Engineer: The target is a HicA family addiction module toxin from Chloroflexota, possibly one domain of it: MTQKMPSLKPSEIIRALEKAGYRVVRHTGSHAILWKEGITRPIPVPVHPGELKRDLLSKIFKEAGFTEDQFLLFL

The starting nanobody, numbered sequentially, is: QVQLVESGGGLVQAGGSLRLSCAASGSNFSKNSFGWYRQAPGKQRELVAAITPGGITGYADSVKGRFTISRDNAKNTVYLQMNSLKPGDTAVYYCNLFKDERGILQVYWGQGTQVTVSS

Co-folded model of the target and the binder:
Amino acid sequence: MTQKMPSLKPSEIIRALEKAGYRVVRHTGSHAILWKEGITRPIPVPVHPGELKRDLLSKIFKEAGFTEDQFLLFL
Amino acid sequence: QVQLVESGGGLVQAGGSLRLSCAASGSNFSKNSFGWYRQAPGKQRELVAAITPGGITGYADSVKGRFTISRDNAKNTVYLQMNSLKPGDTAVYYCNLFKDERGILQVYWGQGTQVTVSS
């Protein structure tokens, strides 16, 4: 059975990434920048009000090293 | 070249325990996330447990409290301890790992190991 990714607010995404070992290392205007030891690029997460669009959410968790299934386990 | 080899499957009575191993090579093990998936006949493959490089774990609701995923970075091995097994846990179990290659997520799978739980 395929689970669908829910719509998530930036704070929920940041918490899930923090559970995976990321830390917010700075903010650049409307983005929180997350990083952890061993990755090649920081992950920018938009922090505007409201929920992120599904395609952007997919890009974020894939850059963080998760499939959609795996990301759901860390919410 | 990434390779994953599962082992430890077999026949076990309901209520029993089994420990699966996933030996990984050809990648930077300590920096990879791993998952255990299972596929029963006629069903789609489903994720049952996942573990991050930092050791944070997640579980599907159907296995919480019964299964434990762990990793041993020195042995390049991920484990799935399965306790209180039920006939509904019968499946081929696969491990996988995810490797980020310049923004593209590459997924590698093992060949699977059969777990059969008899009543």

Analyst: All structures and binding effects here are computational predictions, not measurements.

Engineer: What does T57I/R102F do, in the nanobody's CDR2 and CDR3?

Analyst: The start has no reliable pose, so neither residue has known partners. The variant underperforms in silico and also lacks a dependable pose, leaving the loss unexplained.

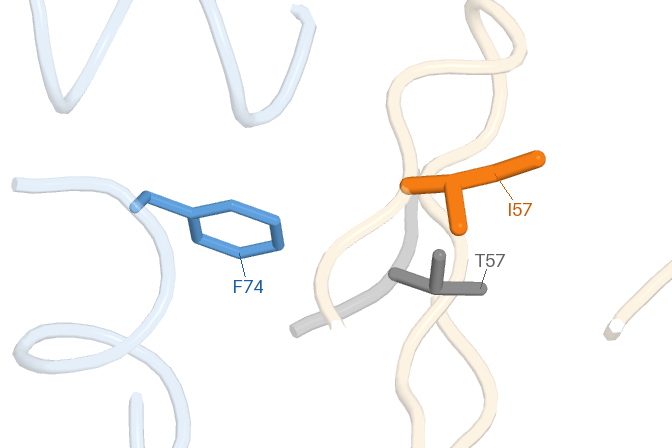
T57I near target Phe74, with old side chains gray, new ones orange and target residues blue. Dashes in these pictures mark polar contacts in a single prediction; the description keeps to bonds found in a majority of the models.

Engineer: And F98L, in CDR3?

Analyst: Phe98's partners are likewise unknown. Predicted binding is about unchanged, so the start stays. Leu98 rests against target Gly65 and Phe66, a plausible spot for a hydrophobic side chain.

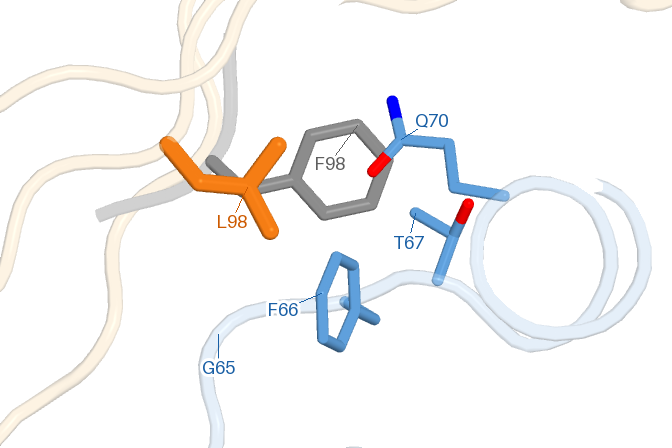
F98L with target Gly65, Phe66, Thr67 and Gln70.

Engineer: What about G35D, in CDR1?

Analyst: Gly35 has no assignable contacts. The substitution is expected to hurt, and with no trustworthy pose the cause is unclear.

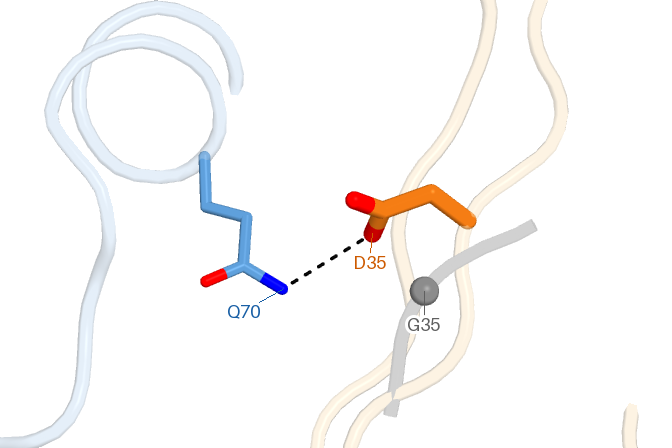
G35D beside target Gln70.

Engineer: How does G35S/F98Y fare?

Analyst: Neither original residue can be placed on the target. The pair is a predicted loss, again without a settled pose. Both variants that give position 35 a side chain fall behind, so room there may be limited.

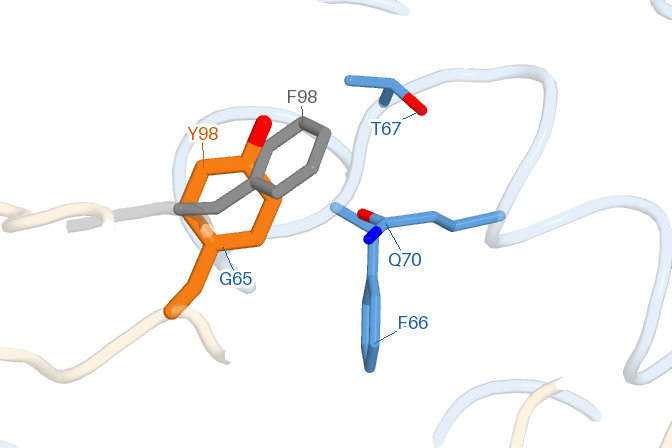
F98Y with target Gly65, Phe66, Thr67 and Gln70.

Engineer: What comes of K31L/S33T/D100Y/L105S, across CDR1 and CDR3?

Analyst: None of the four has defined partners beforehand. This is a large predicted gain and becomes the incumbent, with a credible pose. Thr33 hydrogen-bonds to the backbone of target Gly65, and Tyr100 lies against target Lys62 and Glu63. Ser105 grazes Lys62, while Leu31 makes no consistent contact. Removing an aspartate near Glu63 may relieve repulsion, but no single substitution can be credited.

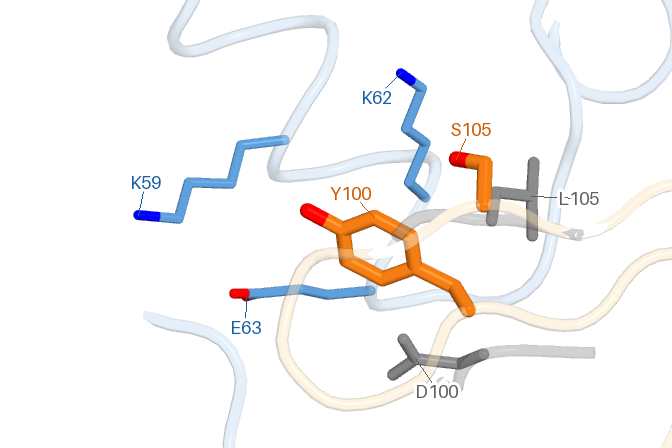
D100Y and L105S, with the designs superimposed, near target Lys59, Lys62 and Glu63.

Engineer: On that incumbent, what does T52Y/Y100N do?

Analyst: Thr52, in CDR2, sits against target Phe66, and Tyr100 against Lys62 and Glu63. The variant is predicted to impair binding. Tyr52 keeps Phe66, reaches Gln70 and Phe74, and bonds to Gln70's backbone, but the nanobody's framework Tyr37 loses its hydrogen bond to Gln70. Asn100 touches only Lys62. The bulky ring may gain its contacts at Tyr37's expense.

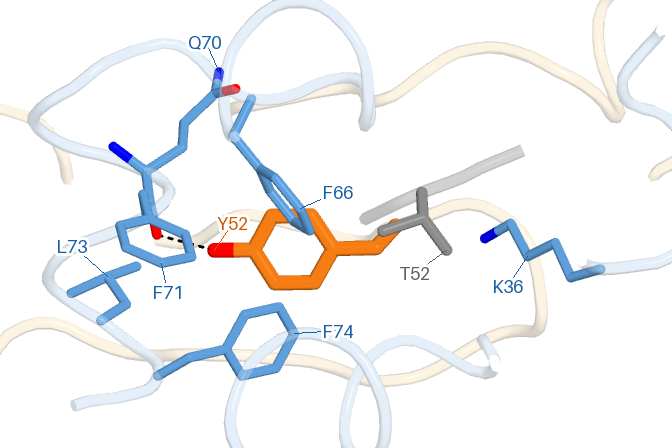
T52Y among target Phe66, Gln70, Leu73 and Phe74.

Engineer: And T57P/G58Y/F98D/Y100H?

Analyst: Thr57 brushes target Phe74, and Gly58 skims Leu73 and Phe74. Phe98 covers target Lys62, Gly65, Phe66 and Thr67, with Tyr100 alongside. The variant underperforms badly in silico, and the pose becomes unreliable. Burying a charge where Phe98 sat is one possible cause among four substitutions.

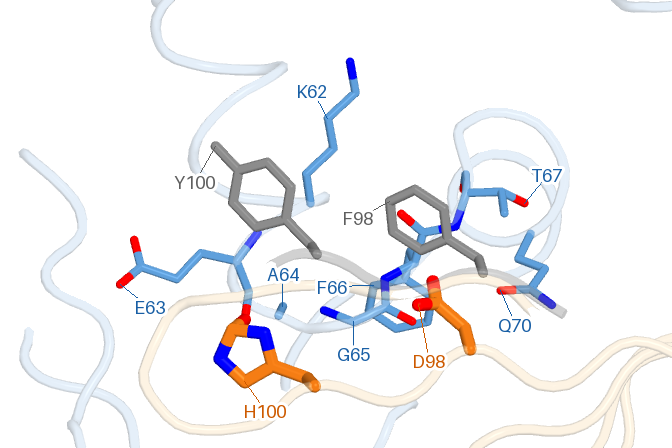
F98D and Y100H along target Lys62 to Thr67.

Engineer: How about T33S/F98W/Y100F/S105I?

Analyst: Thr33 bonds to target Gly65, Phe98 and Tyr100 cover the stretch around Lys62, and Ser105 just reaches that lysine. A large loss is predicted, with no dependable pose. Tryptophan may be too big, though this variant cannot isolate it.

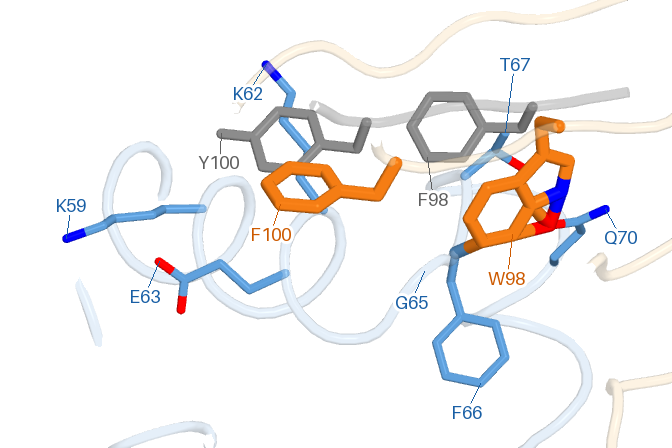
F98W and Y100F near target Lys62, Glu63 and Phe66.

Engineer: What happens with G58Y/Y59W/F98L/Y100F?

Analyst: In CDR2, Gly58 and Tyr59 lightly touch target Leu73, Gly58 also Phe74, while the two CDR3 rings lie as before. This is expected to hurt greatly, and no clear pose survives. F98L alone was neutral on the starting design, so the added CDR2 bulk is a suspect, though unproven.

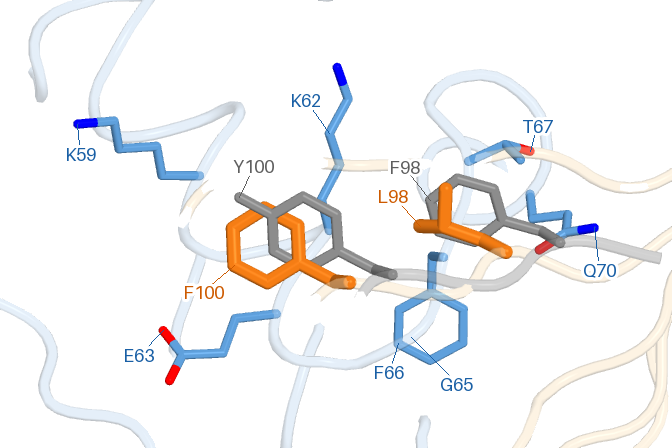
F98L and Y100F near target Lys62, Glu63, Gly65 and Phe66.

Engineer: And T33Q/Y100S?

Analyst: These replace the residue bonding to target Gly65 and the ring on Lys62 and Glu63. The prediction is roughly level, and the incumbent stays. Gln33 bonds to target Ala64's backbone and meets Phe66, while Ser100 keeps only Lys62. Nanobody Leu31, Tyr37 and Ala50 pick up target Lys36, Thr67 and Phe74 respectively, but Thr52 leaves Phe66. The trades may cancel out.

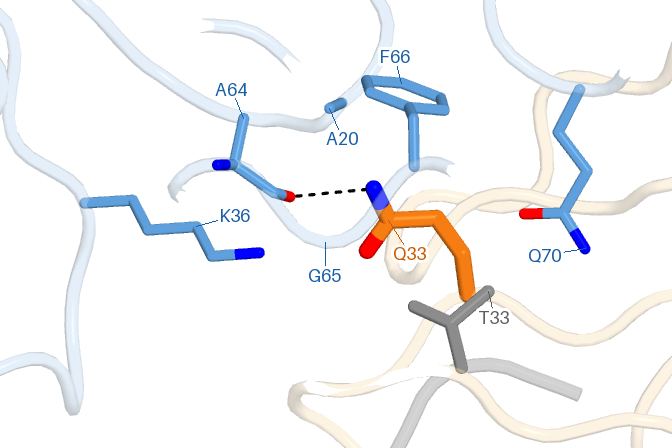
T33Q with target Ala64, Gly65 and Phe66.

Engineer: What does T33L/Y59D/Y100L/S105T bring?

Analyst: Thr33 holds target Gly65 and Tyr100 leans on Lys62 and Glu63, while Tyr59 grazes Leu73 and Ser105 grazes Lys62. The variant is predicted to impair binding severely and cannot be placed reliably. Leucine cannot make a side-chain hydrogen bond at 33, which may contribute.

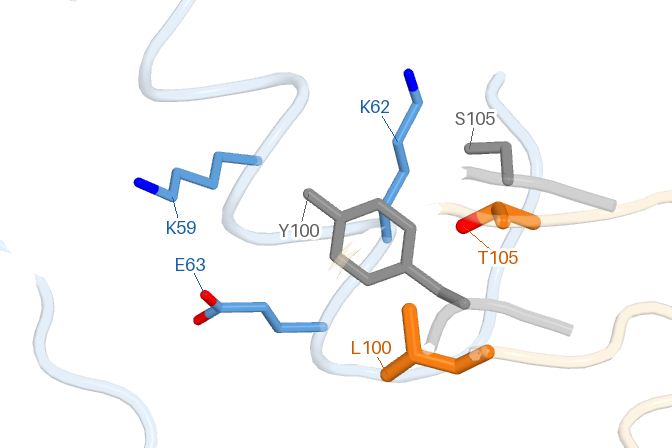
Y100L and S105T, with the designs superimposed, near target Lys59, Lys62 and Glu63.

Engineer: How does Y100G/S105N compare?

Analyst: Tyr100 rests on target Lys62 and Glu63, and Ser105 hardly reaches Lys62. Predicted binding holds about steady, so neither is kept. Gly100 and Asn105 make only glancing contact. Nanobody Tyr37 gains a bond to target Thr67 and Ala50 meets Phe74, but nanobody Arg102 approaches the like-charged target Arg41. The ring at 100 seems dispensable.

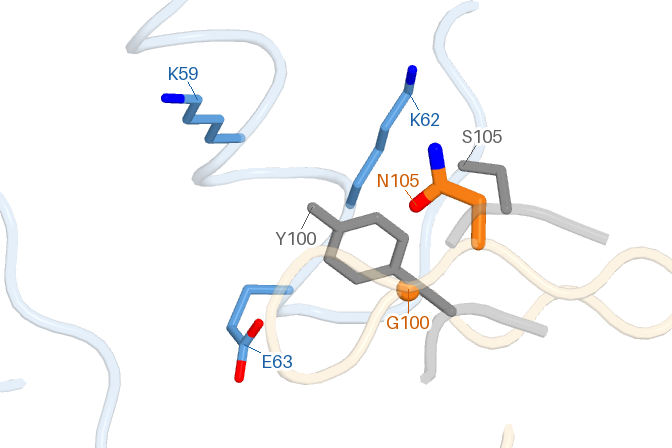
Y100G and S105N near target Lys59, Lys62 and Glu63.

Engineer: What about F98W alone?

Analyst: Phe98 spans target Lys62, Gly65, Phe66 and Thr67. The result is a large predicted loss, with no credible pose. The double ring probably cannot fit against this stretch, and this substitution could account for the earlier failure that included it.

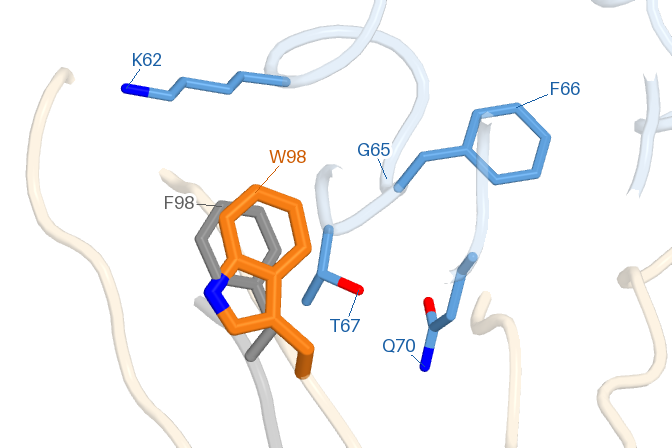
F98W with target Lys62, Gly65, Phe66, Thr67 and Gln70.

Engineer: And T57I alone?

Analyst: Thr57 only brushes target Phe74. The variant ties in silico, and the incumbent stays. Ile57 is just as peripheral, so its extra hydrophobicity probably has little to bury against.

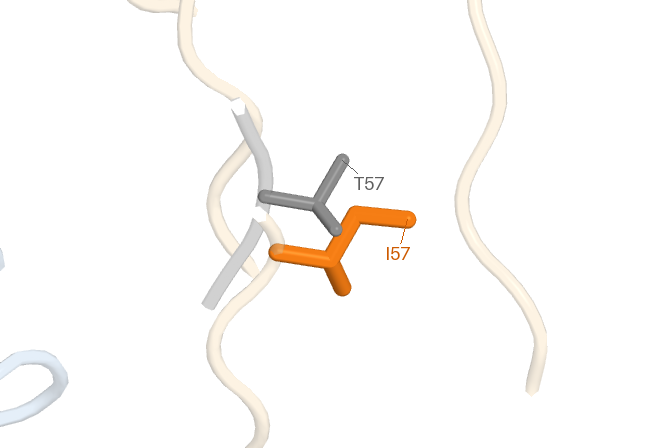
T57I, with no target residue close enough to be drawn.

Engineer: What does G54V/I56V do in CDR2?

Analyst: Gly54 has no lasting contact, and Ile56 sits on target Ala20 and Phe74. The pair is predicted to improve binding greatly and becomes the incumbent. Val54 meets target Gly21, and Val56 lies on Lys19 and Phe74. Nanobody Leu31's backbone now bonds to target Lys36, Tyr37 bonds to Thr67, and Ala50 reaches Phe74. Those three also appeared in a neutral variant, so a snugger CDR2 is the likelier explanation, though the valines' shares are unknown.

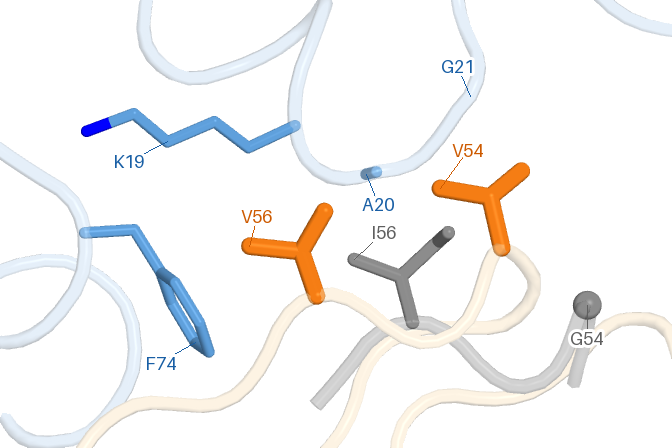
G54V and I56V with target Lys19, Ala20, Gly21 and Phe74.

Engineer: From there, how does T52S fare?

Analyst: Thr52 now bonds to the backbone of target Lys19 and nestles among Lys19, Ala20, Phe66 and Phe74. Serine is expected to hurt. It retains only Ala20 and Phe74, and nanobody Pro53 slips off Ala20. Threonine's methyl group probably fills a small hollow and steadies the hydroxyl.

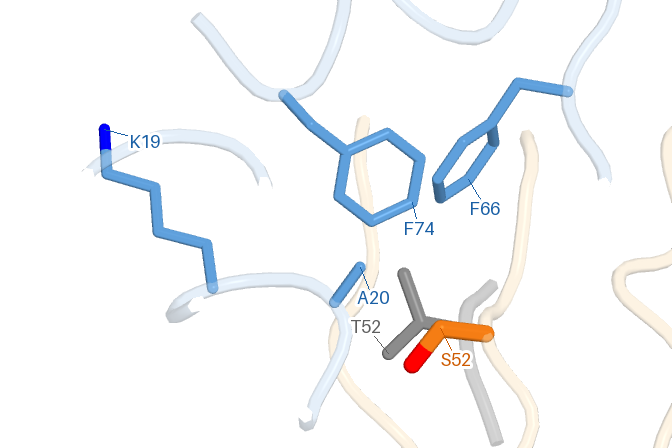
T52S among target Lys19, Ala20, Phe66 and Phe74.

Engineer: And L31F/Y100F?

Analyst: Leu31 touches target Gly38 and bonds through its backbone to Lys36, while Tyr100 lies on Lys62 and Glu63. The variant underperforms in silico. Phe100 keeps both partners, and Phe31 keeps Gly38 but loses the bond. The larger ring may displace CDR1, although a cost from the missing hydroxyl at 100 remains possible.

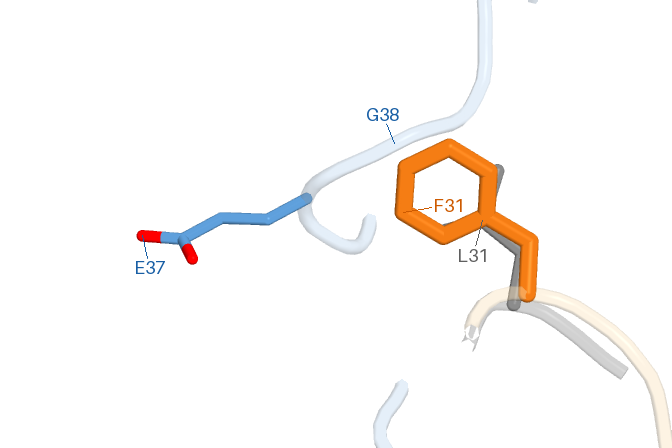
L31F beside target Glu37 and Gly38.

Engineer: What about T57E?

Analyst: Thr57 still just skims target Phe74. This variant outperforms in silico and becomes the incumbent. Glu57 also only skims Phe74, so the contacts do not explain the gain.

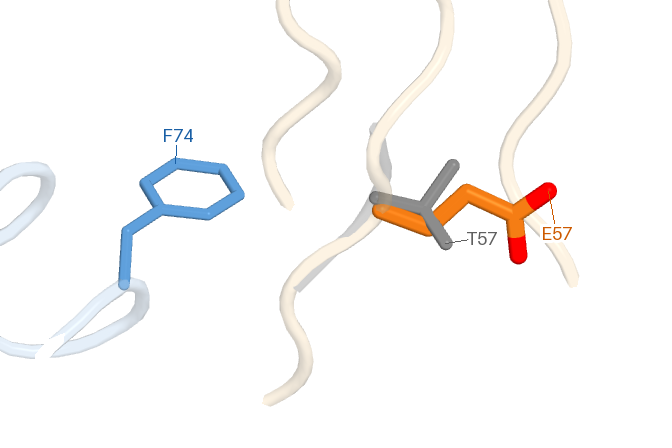
T57E near target Phe74.

Engineer: Which design comes out best overall?

Analyst: The one carrying K31L/S33T/G54V/I56V/T57E/D100Y/L105S, with a confidently modelled interface and far better predicted binding than the start: QVQLVESGGGLVQAGGSLRLSCAASGSNFSLNTFGWYRQAPGKQRELVAAITPVGVEGYADSVKGRFTISRDNAKNTVYLQMNSLKPGDTAVYYCNLFKYERGISQVYWGQGTQVTVSS

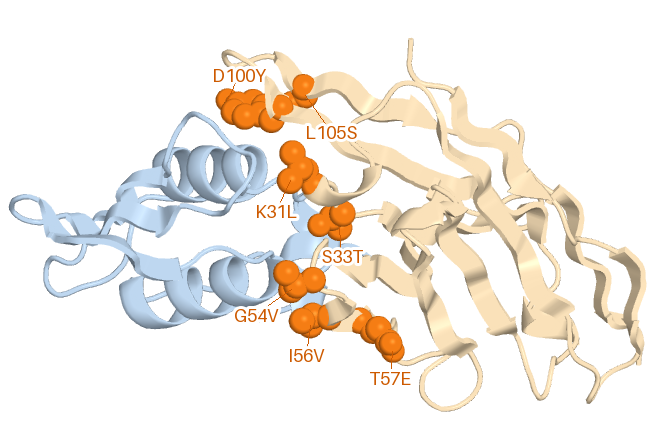
The final complex, with the target pale blue, the binder pale orange and side chains that differ from the start as orange spheres.

Engineer: What does this target want from a binder?

Analyst: The predictions favor compact CDR2 side chains against target Lys19 to Gly21, Phe66 and Phe74: Ala50, Pro53, valines at 54 and 56, and Thr52, which both fills space and hydrogen-bonds. In CDR3, they favor phenylalanine at 98, over target Lys62 and Gly65 to Thr67. Position 100 is more forgiving, and peripheral 57 does best with glutamate.

In CDR1, Leu31 meets target Lys36 and Gly38, and Thr33 ends up against Phe66. The framework takes part too: Tyr37 bonds to target Thr67, Asp69 and Gln70, and Leu47 lies on Asp69, Gln70 and Leu73. CDR3's Asn96 adds another bond to Gln70.

The clearest things to avoid are tryptophan at 98, serine at 52 and, on the starting design, aspartate at 35. Aromatic rings at 31, 52 and 58 are also suspect, though they appear only in combinations.